# Substitutions in a minibinder against a fungal cytochrome b5 heme-binding domain protein

The binder covers a helical face and its adjoining loops on a cytochrome b5 heme-binding domain-containing protein from Fungi incertae sedis. This surface combines aromatic side chains, exposed glycines and a polar rim. All structures and binding effects described here come from computation rather than experiment.

Target sequence: MSYLITETAFWGHSSKWTNWRNYVPRHQRVFTQRELAQHDGSNPGLPLLLAIEGDVYDVSSGWGFYGPGSSYNQFAGRDASRAFGTNCLSRSDHLTHDTRGLNSNELAGIKGWHKYFDNHQQYVKIGVVKLDPIDPAAPIPPPCEDAKPRPK

Starting binder, 65 residues: QELTSQELNMAEFMAAEFVVEARAAGVKISDEEAERIERFFIEFYKENGPDGAVKLLNRLLKALQ

Backbone model:
Amino acid sequence: MSYLITETAFWGHSSKWTNWRNYVPRHQRVFTQRELAQHDGSNPGLPLLLAIEGDVYDVSSGWGFYGPGSSYNQFAGRDASRAFGTNCLSRSDHLTHDTRGLNSNELAGIKGWHKYFDNHQQYVKIGVVKLDPIDPAAPIPPPCEDAKPRPK
Amino acid sequence: QELTSQELNMAEFMAAEFVVEARAAGVKISDEEAERIERFFIEFYKENGPDGAVKLLNRLLKALQ
Repeated sequence: MSYLITETAFWGHSSKWTNWRNYVPRHQRVFTQRELAQHDGSNPGLPLLLAIEGDVYDVSSGWGFYGPGSSYNQFAGRDASRAFGTNCLSRSDHLTHDTRGLNSNELAGIKGWHKYFDNHQQYVKIGVVKLDPIDPAAPIPPPCEDAKPRPK
Repeated sequence: QELTSQELNMAEFMAAEFVVEARAAGVKISDEEAERIERFFIEFYKENGPDGAVKLLNRLLKALQ
């Protein structure tokens, strides 16, 4: 059972005792991309965060995976949805939320990873990131020759 | 049934996640044992789907605590 489902079910119940809560926005914390970038493990006073499809997860319990010097640290502090879909660790231009030109398998891969983060009991969805719009005239990042992100 | 390349990568990733966290917790896991764990996650994913594989991972990670 995900945190969001439980919270939504609780806040979905209406009664006279909870009427004032209907006027308080139901929202998680909103990050800018710049704010999110501070959570890449370089500052030990901040939790380790990453985002996928705009949802921000606290992955501090996965420090061995996402912490500095670890295999997946490049995912920390950003929405790298593209790289989740392409399985690319070798291209920095895949560390982006720009998913233009991805095929159906790659897009399904992003959805699969999003569900993985939603269902992981040690990771907590804590908010959303406000992502800069993608300029449709910008070049689409090129394909990756080494499309196999696995921790070693 | 056979896994797509995306499903295979995810199953391998979850196995690697457990091995990394177990080693960090002091569990002695040889490279040969890590390979067996990887094959187990792949077969488990085939039989139980992605939601089942994540449940397995959650139980294993909790056991390290």

On the binder's first helix, M10 lies over target G112 and W113, F13 sits among target F65, Y72, W113 and Y116, and E17 hydrogen-bonds to target Y116, H120 and Y123. Its third helix meets the target around Y116 to Q122. Each variant is built on and compared with the template, the best design up to that point.

## E12R+E17Q

Introducing E12R+E17Q gives a large decline in predicted binding. The variant has no reliable placement on the target. Of these first-helix positions, E12 forms a salt bridge with target R150, which arginine would turn into a meeting of like charges. Glutamine at 17 removes the charge from a hydrogen-bond acceptor serving target Y116, H120 and Y123. Either change could be responsible, and the starting design remains the template.

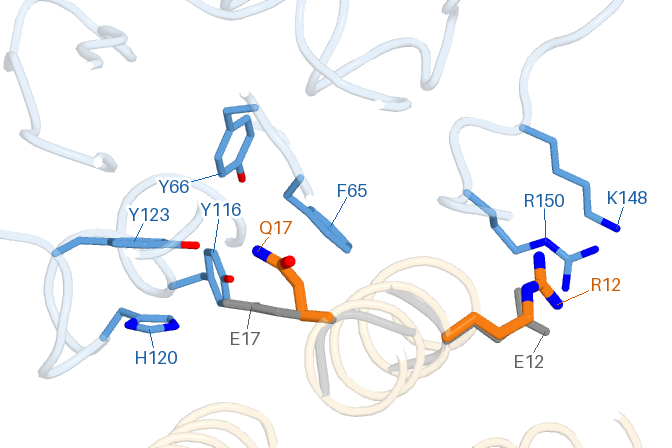
E12R+E17Q overlaid on the earlier pose near target Y116, H120, Y123 and R150, with old side chains gray, new ones orange and target residues blue. Dashes in these pictures mark polar contacts in a single prediction; the text counts only contacts that most of the models share.

## M10Q

Relative to the template, M10Q is predicted to bind worse. Glutamine keeps methionine's contacts with target G112 and W113 and adds a hydrogen bond to the backbone of target G109, while binder E12 gains a salt bridge with target K148. The added bonds may not repay the cost of burying an amide on this nonpolar patch.

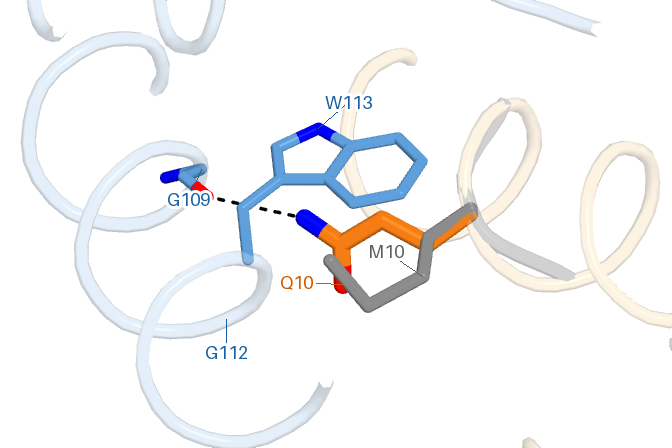
M10Q beside target G109, G112 and W113, with the old binder overlaid on the new pose.

## L57Y

Introduced into this binder, L57Y is a major setback for modelled binding. Leucine, on the third helix, only grazes target Y116 and H120, and the tyrosine variant yields no dependable pose. There may be too little room here for a rigid ring.

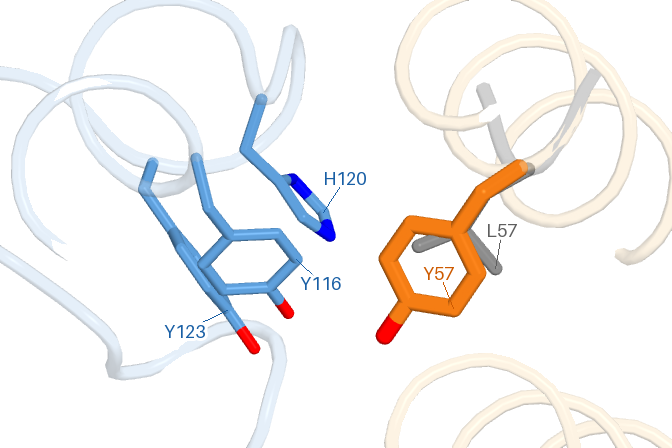
L57Y overlaid on the earlier pose near target Y116, H120 and Y123.

## A53V

With A53V comes an improvement in predicted binding. Neither residue at this third-helix position makes lasting contact with the target, and binder Q6 loses its hydrogen bond to target N87, so the contacts do not explain the gain. Valine may fill space within the binder better. A53V enters the template.

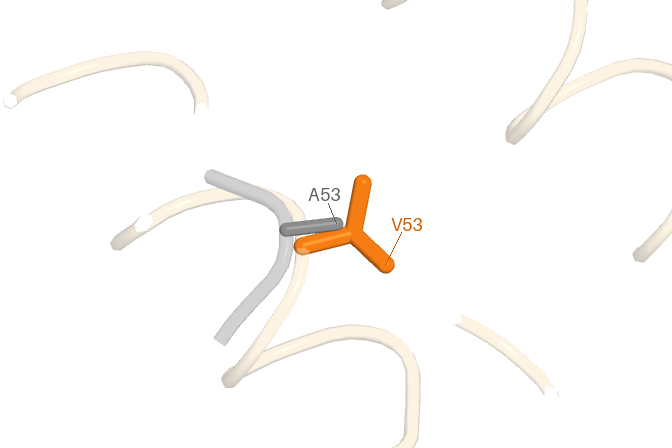
A53V, with no target residue close enough to be drawn.

## M10Q with V53 in place

Against the updated template, M10Q is again expected to bind worse. Glutamine makes the same contacts with target G109, G112 and W113 as before, and neighboring binder F13 loses contact with target F65. Methionine is retained.

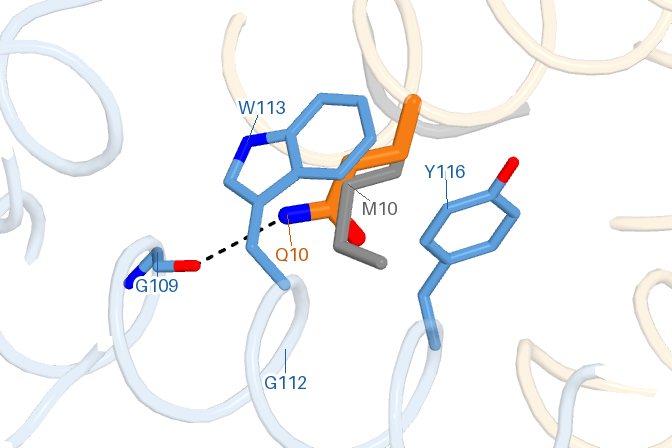
M10Q with target G109, G112, W113 and Y116.

## N58E

In this binder, N58E is a severe setback for predicted binding. No credible pose emerges. On the third helix, asparagine hydrogen-bonds to the backbone of target N119 and Q121. Glutamate is longer and cannot donate a side-chain hydrogen bond, so it probably cannot reproduce that fit.

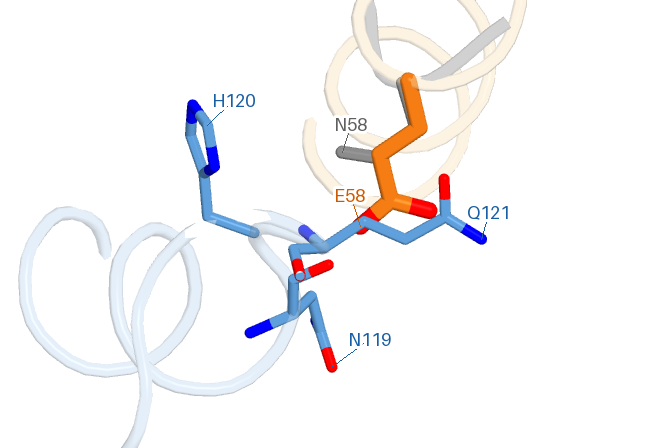
N58E overlaid on the earlier pose near target N119, H120 and Q121.

## M10P+A16G

Introducing M10P+A16G produces a steep decline in computed binding. The complex cannot be modelled with confidence. M10 normally covers target G112 and W113, and A16 touches target P151 in the starting design. Proline disrupts helical hydrogen bonding and glycine adds flexibility, so either could unsettle the first helix.

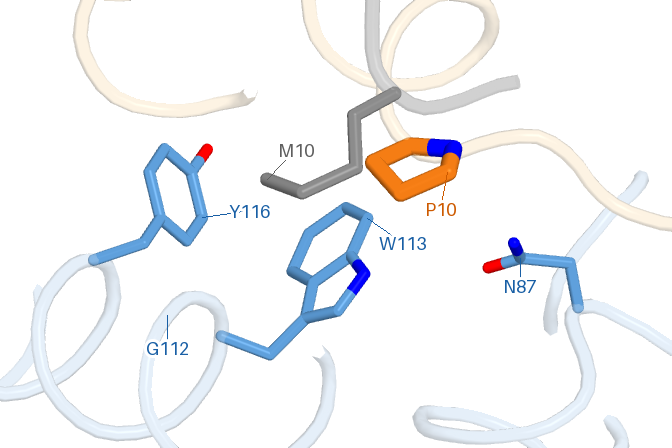
M10P with target N87, G112, W113 and Y116.

## E12H+L61Y

Compared with the template, E12H+L61Y is predicted to bind far worse. Histidine gives up the salt bridge to target R150. On the third helix, tyrosine rests against target H120, where leucine only brushed H120 and Q122. The binder shifts, its D51 pairing with target K115 and its Q6 leaving target G109. The lost charge pair and the added bulk are both plausible causes.

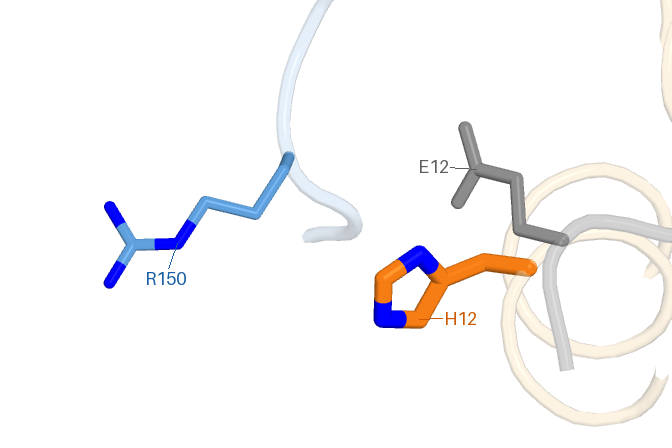
E12H with target R150.

## V27K+K62E

Introduced together, V27K+K62E improve modelled binding. Loop position 27 has no persistent target contact with either side chain, and E62 just reaches target Q121, whereas K62 had no steady partner. The pose shifts, but these sparse contacts neither explain the gain nor assign it to one substitution. Both are carried forward.

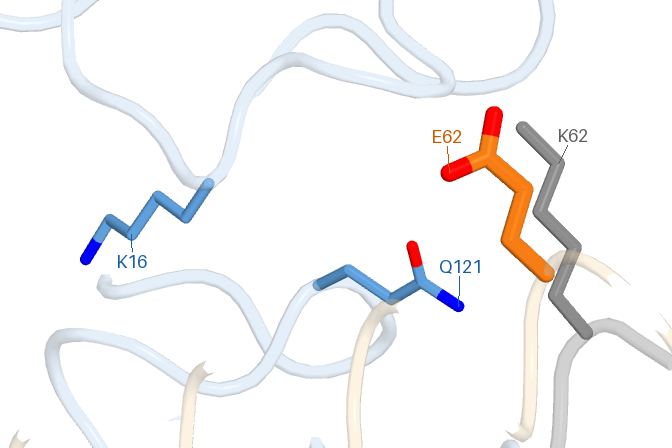
K62E with target K16 and Q121.

## M10Q with K27 and E62 in place

Here M10Q brings a large decline in predicted binding. Glutamine again bonds to the backbone of target G109 and lies over G112 and W113. Binder F13 gains contact with target Y116, while binder Q6 gains a hydrogen bond to target N87 and leaves target E106. These small exchanges do not account for the greater penalty.

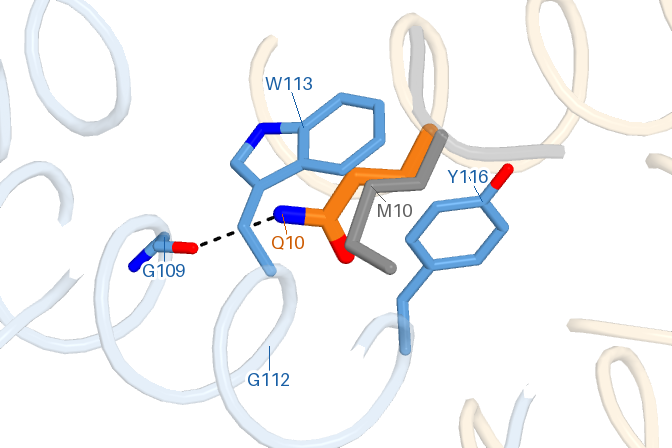
M10Q with target G109, G112, W113 and Y116.

## M10D+A16Y

Relative to the template, M10D+A16Y is expected to bind much worse. Its placement is unresolved. Aspartate would put a short, charged group where methionine covers target G112 and W113, and tyrosine adds a large ring where alanine skims target F65. Buried charge or crowding could each explain the result.

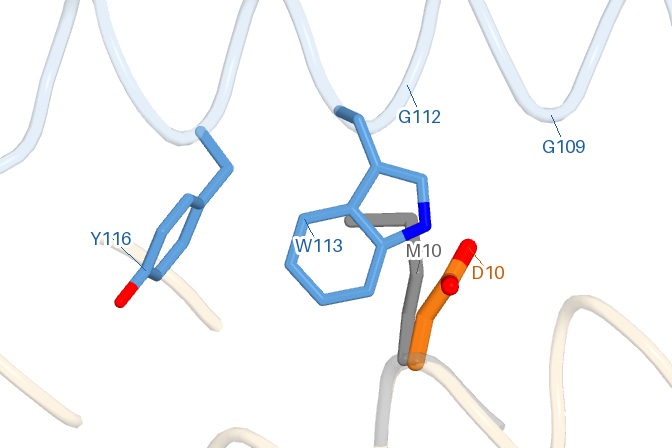
M10D overlaid on the earlier pose near target G109, G112, W113 and Y116.

## N58I

For this binder, N58I is a large setback in predicted binding. Again no trustworthy pose is found. Isoleucine is close to asparagine in size but cannot make its side-chain hydrogen bonds to the backbone of target N119 and Q121. Together with N58E, this suggests that the site needs a short amide.

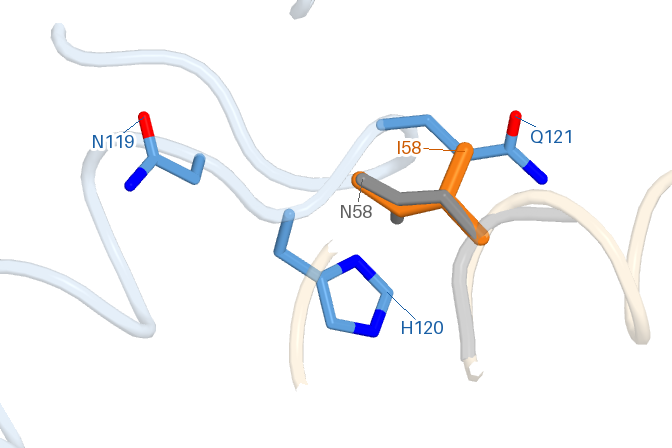
N58I overlaid on the earlier pose near target N119, H120 and Q121.

## E21F

Introducing E21F leads to a sharp decline in computed binding. On the first helix, glutamate has only marginal contact with target F65, whereas phenylalanine lies against target S61 and G62. Binder N9, F13 and E17 gain contacts with target P149, Y116 and Y123, respectively, while binder T4 leaves target N105. The added contacts leave the decline unexplained, although the ring may suit this exposed edge poorly.

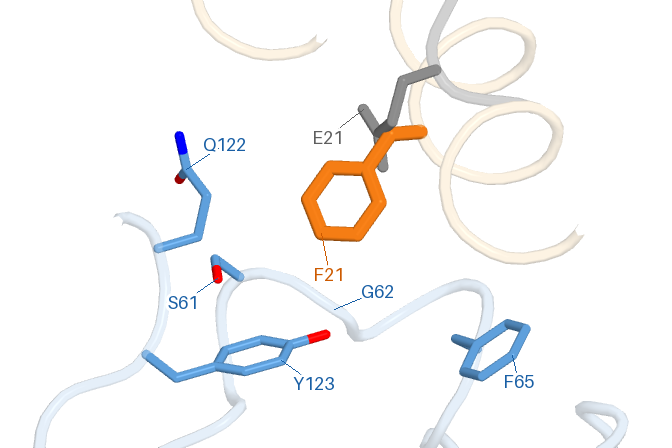
E21F with target S61, G62, F65, Q122 and Y123.

## P50I

Relative to the template, P50I is predicted to bind better. Proline, at the start of the third helix, has no steady target contact. Isoleucine reaches target G112 and K115, and adjacent binder D51 gains a salt bridge with K115. The branched hydrocarbon probably suits the exposed glycine and the aliphatic stem of the lysine. P50I joins the template.

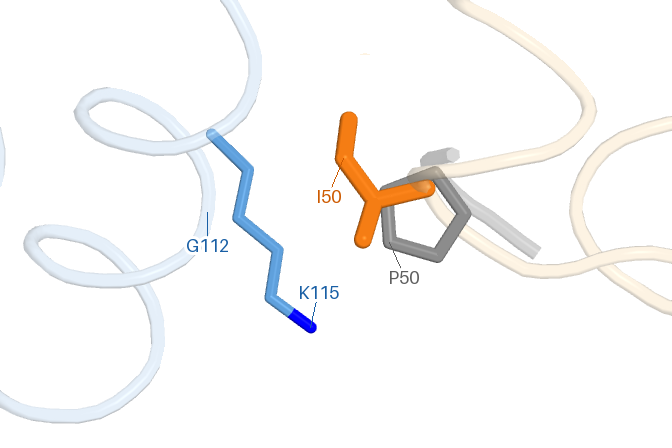
P50I with target G112 and K115.

## E21M+E62H

Introduced into this binder, E21M+E62H is about neutral for modelled binding. Methionine gives up the faint contact with target F65, histidine grazes target Q121 as glutamate did, and binder M10 loses contact with target Y116. Both peripheral positions seem to tolerate some variation. The template is unchanged.

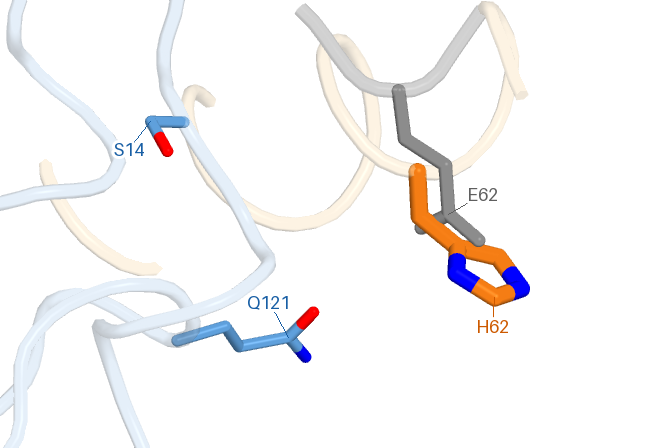
E62H with target S14 and Q121.

## T4Q+V54Y

With T4Q+V54Y comes a large decline in predicted binding. In the N-terminal loop, glutamine loses threonine's contact with target N105, which binder E2 and L3 now reach. On the third helix, tyrosine keeps valine's contacts with target Y116 and N119, touches K115 and bonds to the G112 backbone. Binder Q6, N9 and M10 lose packing against target E106, N87 and Y116, respectively. The ring may displace the first helix, but its effect cannot be separated from that of T4Q.

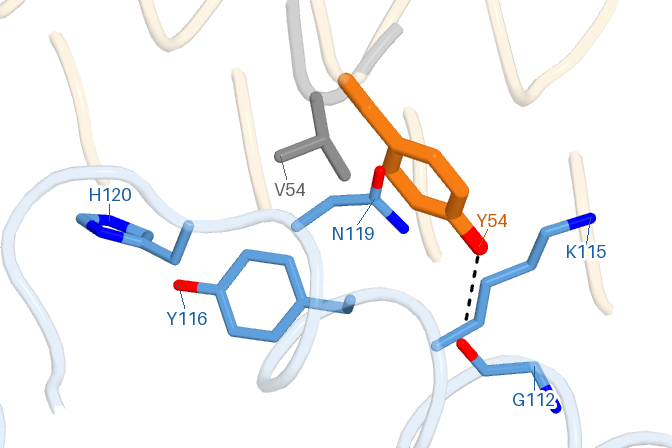
V54Y with target G112, K115, Y116, N119 and H120.

## T4F+L61Q

Against the template, T4F+L61Q is expected to bind far worse. Phenylalanine also loses the contact with target N105, while glutamine turns leucine's glancing contact with target H120 into a hydrogen bond. Binder Q6 replaces N9 as the partner of target N87 and leaves target E106, and binder E17 gains a bond to target Y123. Disturbance near the binder's N terminus may outweigh the new bonds, though neither substitution is isolated.

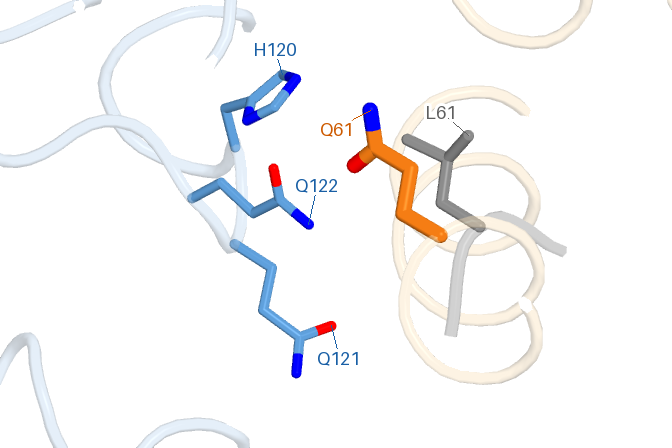
L61Q with target H120, Q121 and Q122.

## M10Q+E12K

In this binder, M10Q+E12K is roughly neutral for predicted binding. Glutamine makes its familiar contacts with target G109, G112 and W113 but lacks methionine's contact with Y116. E12 by now only brushes target R150, so lysine, which has no steady partner, gives up little. Either E12K or the I50 background may offset the earlier cost of glutamine; the contacts do not say which. The pair is not adopted.

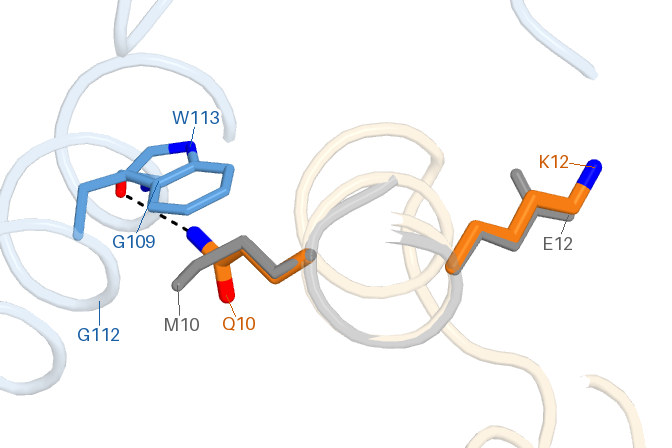
M10Q+E12K near target G109, G112 and W113, with the old binder overlaid on the new pose.

## I50E

Introducing I50E gives a steep decline in modelled binding. Glutamate keeps the contacts with target G112 and K115 and adds a hydrogen bond to the backbone of target Y116. Binder T4, Q6 and M10 lose contact with target N105, E106 and Y116, respectively, although Q6 gains a bond to target N87. A partly buried carboxylate is probably costly here, even beside a lysine. Isoleucine stays.

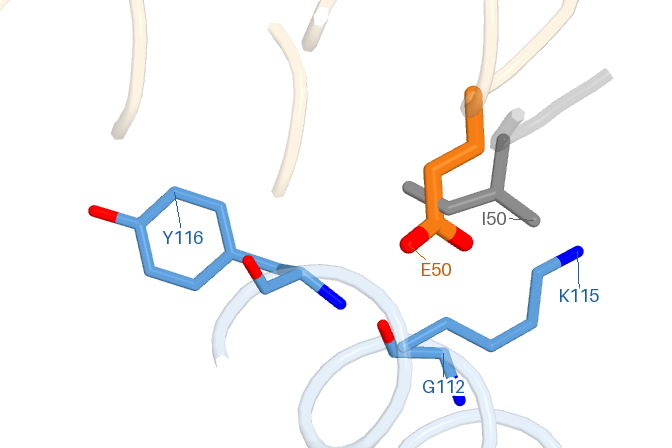
I50E with target G112, K115 and Y116.

## The final design and the target's preferences

The best design carries V27K+P50I+A53V+K62E and is predicted to bind far better than the starting design, with a confidently modelled interface.

Final sequence: QELTSQELNMAEFMAAEFVVEARAAGKKISDEEAERIERFFIEFYKENGIDGVVKLLNRLLEALQ

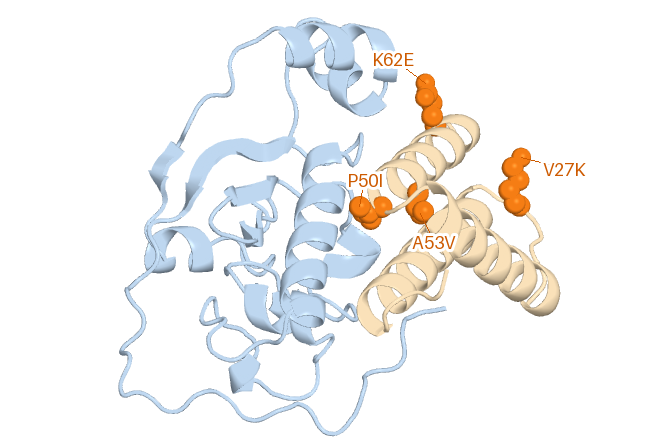
The final complex, with the target pale blue, the binder pale orange and side chains that differ from the start as orange spheres.

The predictions favor a nonpolar center. Binder M10 covers target G112, W113 and Y116, and I50 covers G112 and K115. Binder F13, M14, V20 and V54 complete the cover over the target's aromatic patch, although none was varied alone.

Around this center, the models favor well-placed polar groups, most clearly the short amide of binder N58 against the backbone of target N119 and Q121. The final interface also uses binder E17 with target Y116 and H120, D51 with target K115, and T4, Q6 and N9 with the target's G85, N87 and N105 region. Away from close contact, V53 and the K27 and E62 pair are favored for reasons that remain unclear.

The predictions argue against replacing N58, placing an acid at binder position 50, or adding tyrosine at 57 or phenylalanine at 21. Glutamine at 10 is at best neutral, and only alongside E12K. Less certainly, because they come from paired substitutions, they disfavor helix breakers in the first helix and bulky rings at 4, 16, 54 and 61. An extra hydrogen bond is not in itself a sign of better predicted binding on this surface.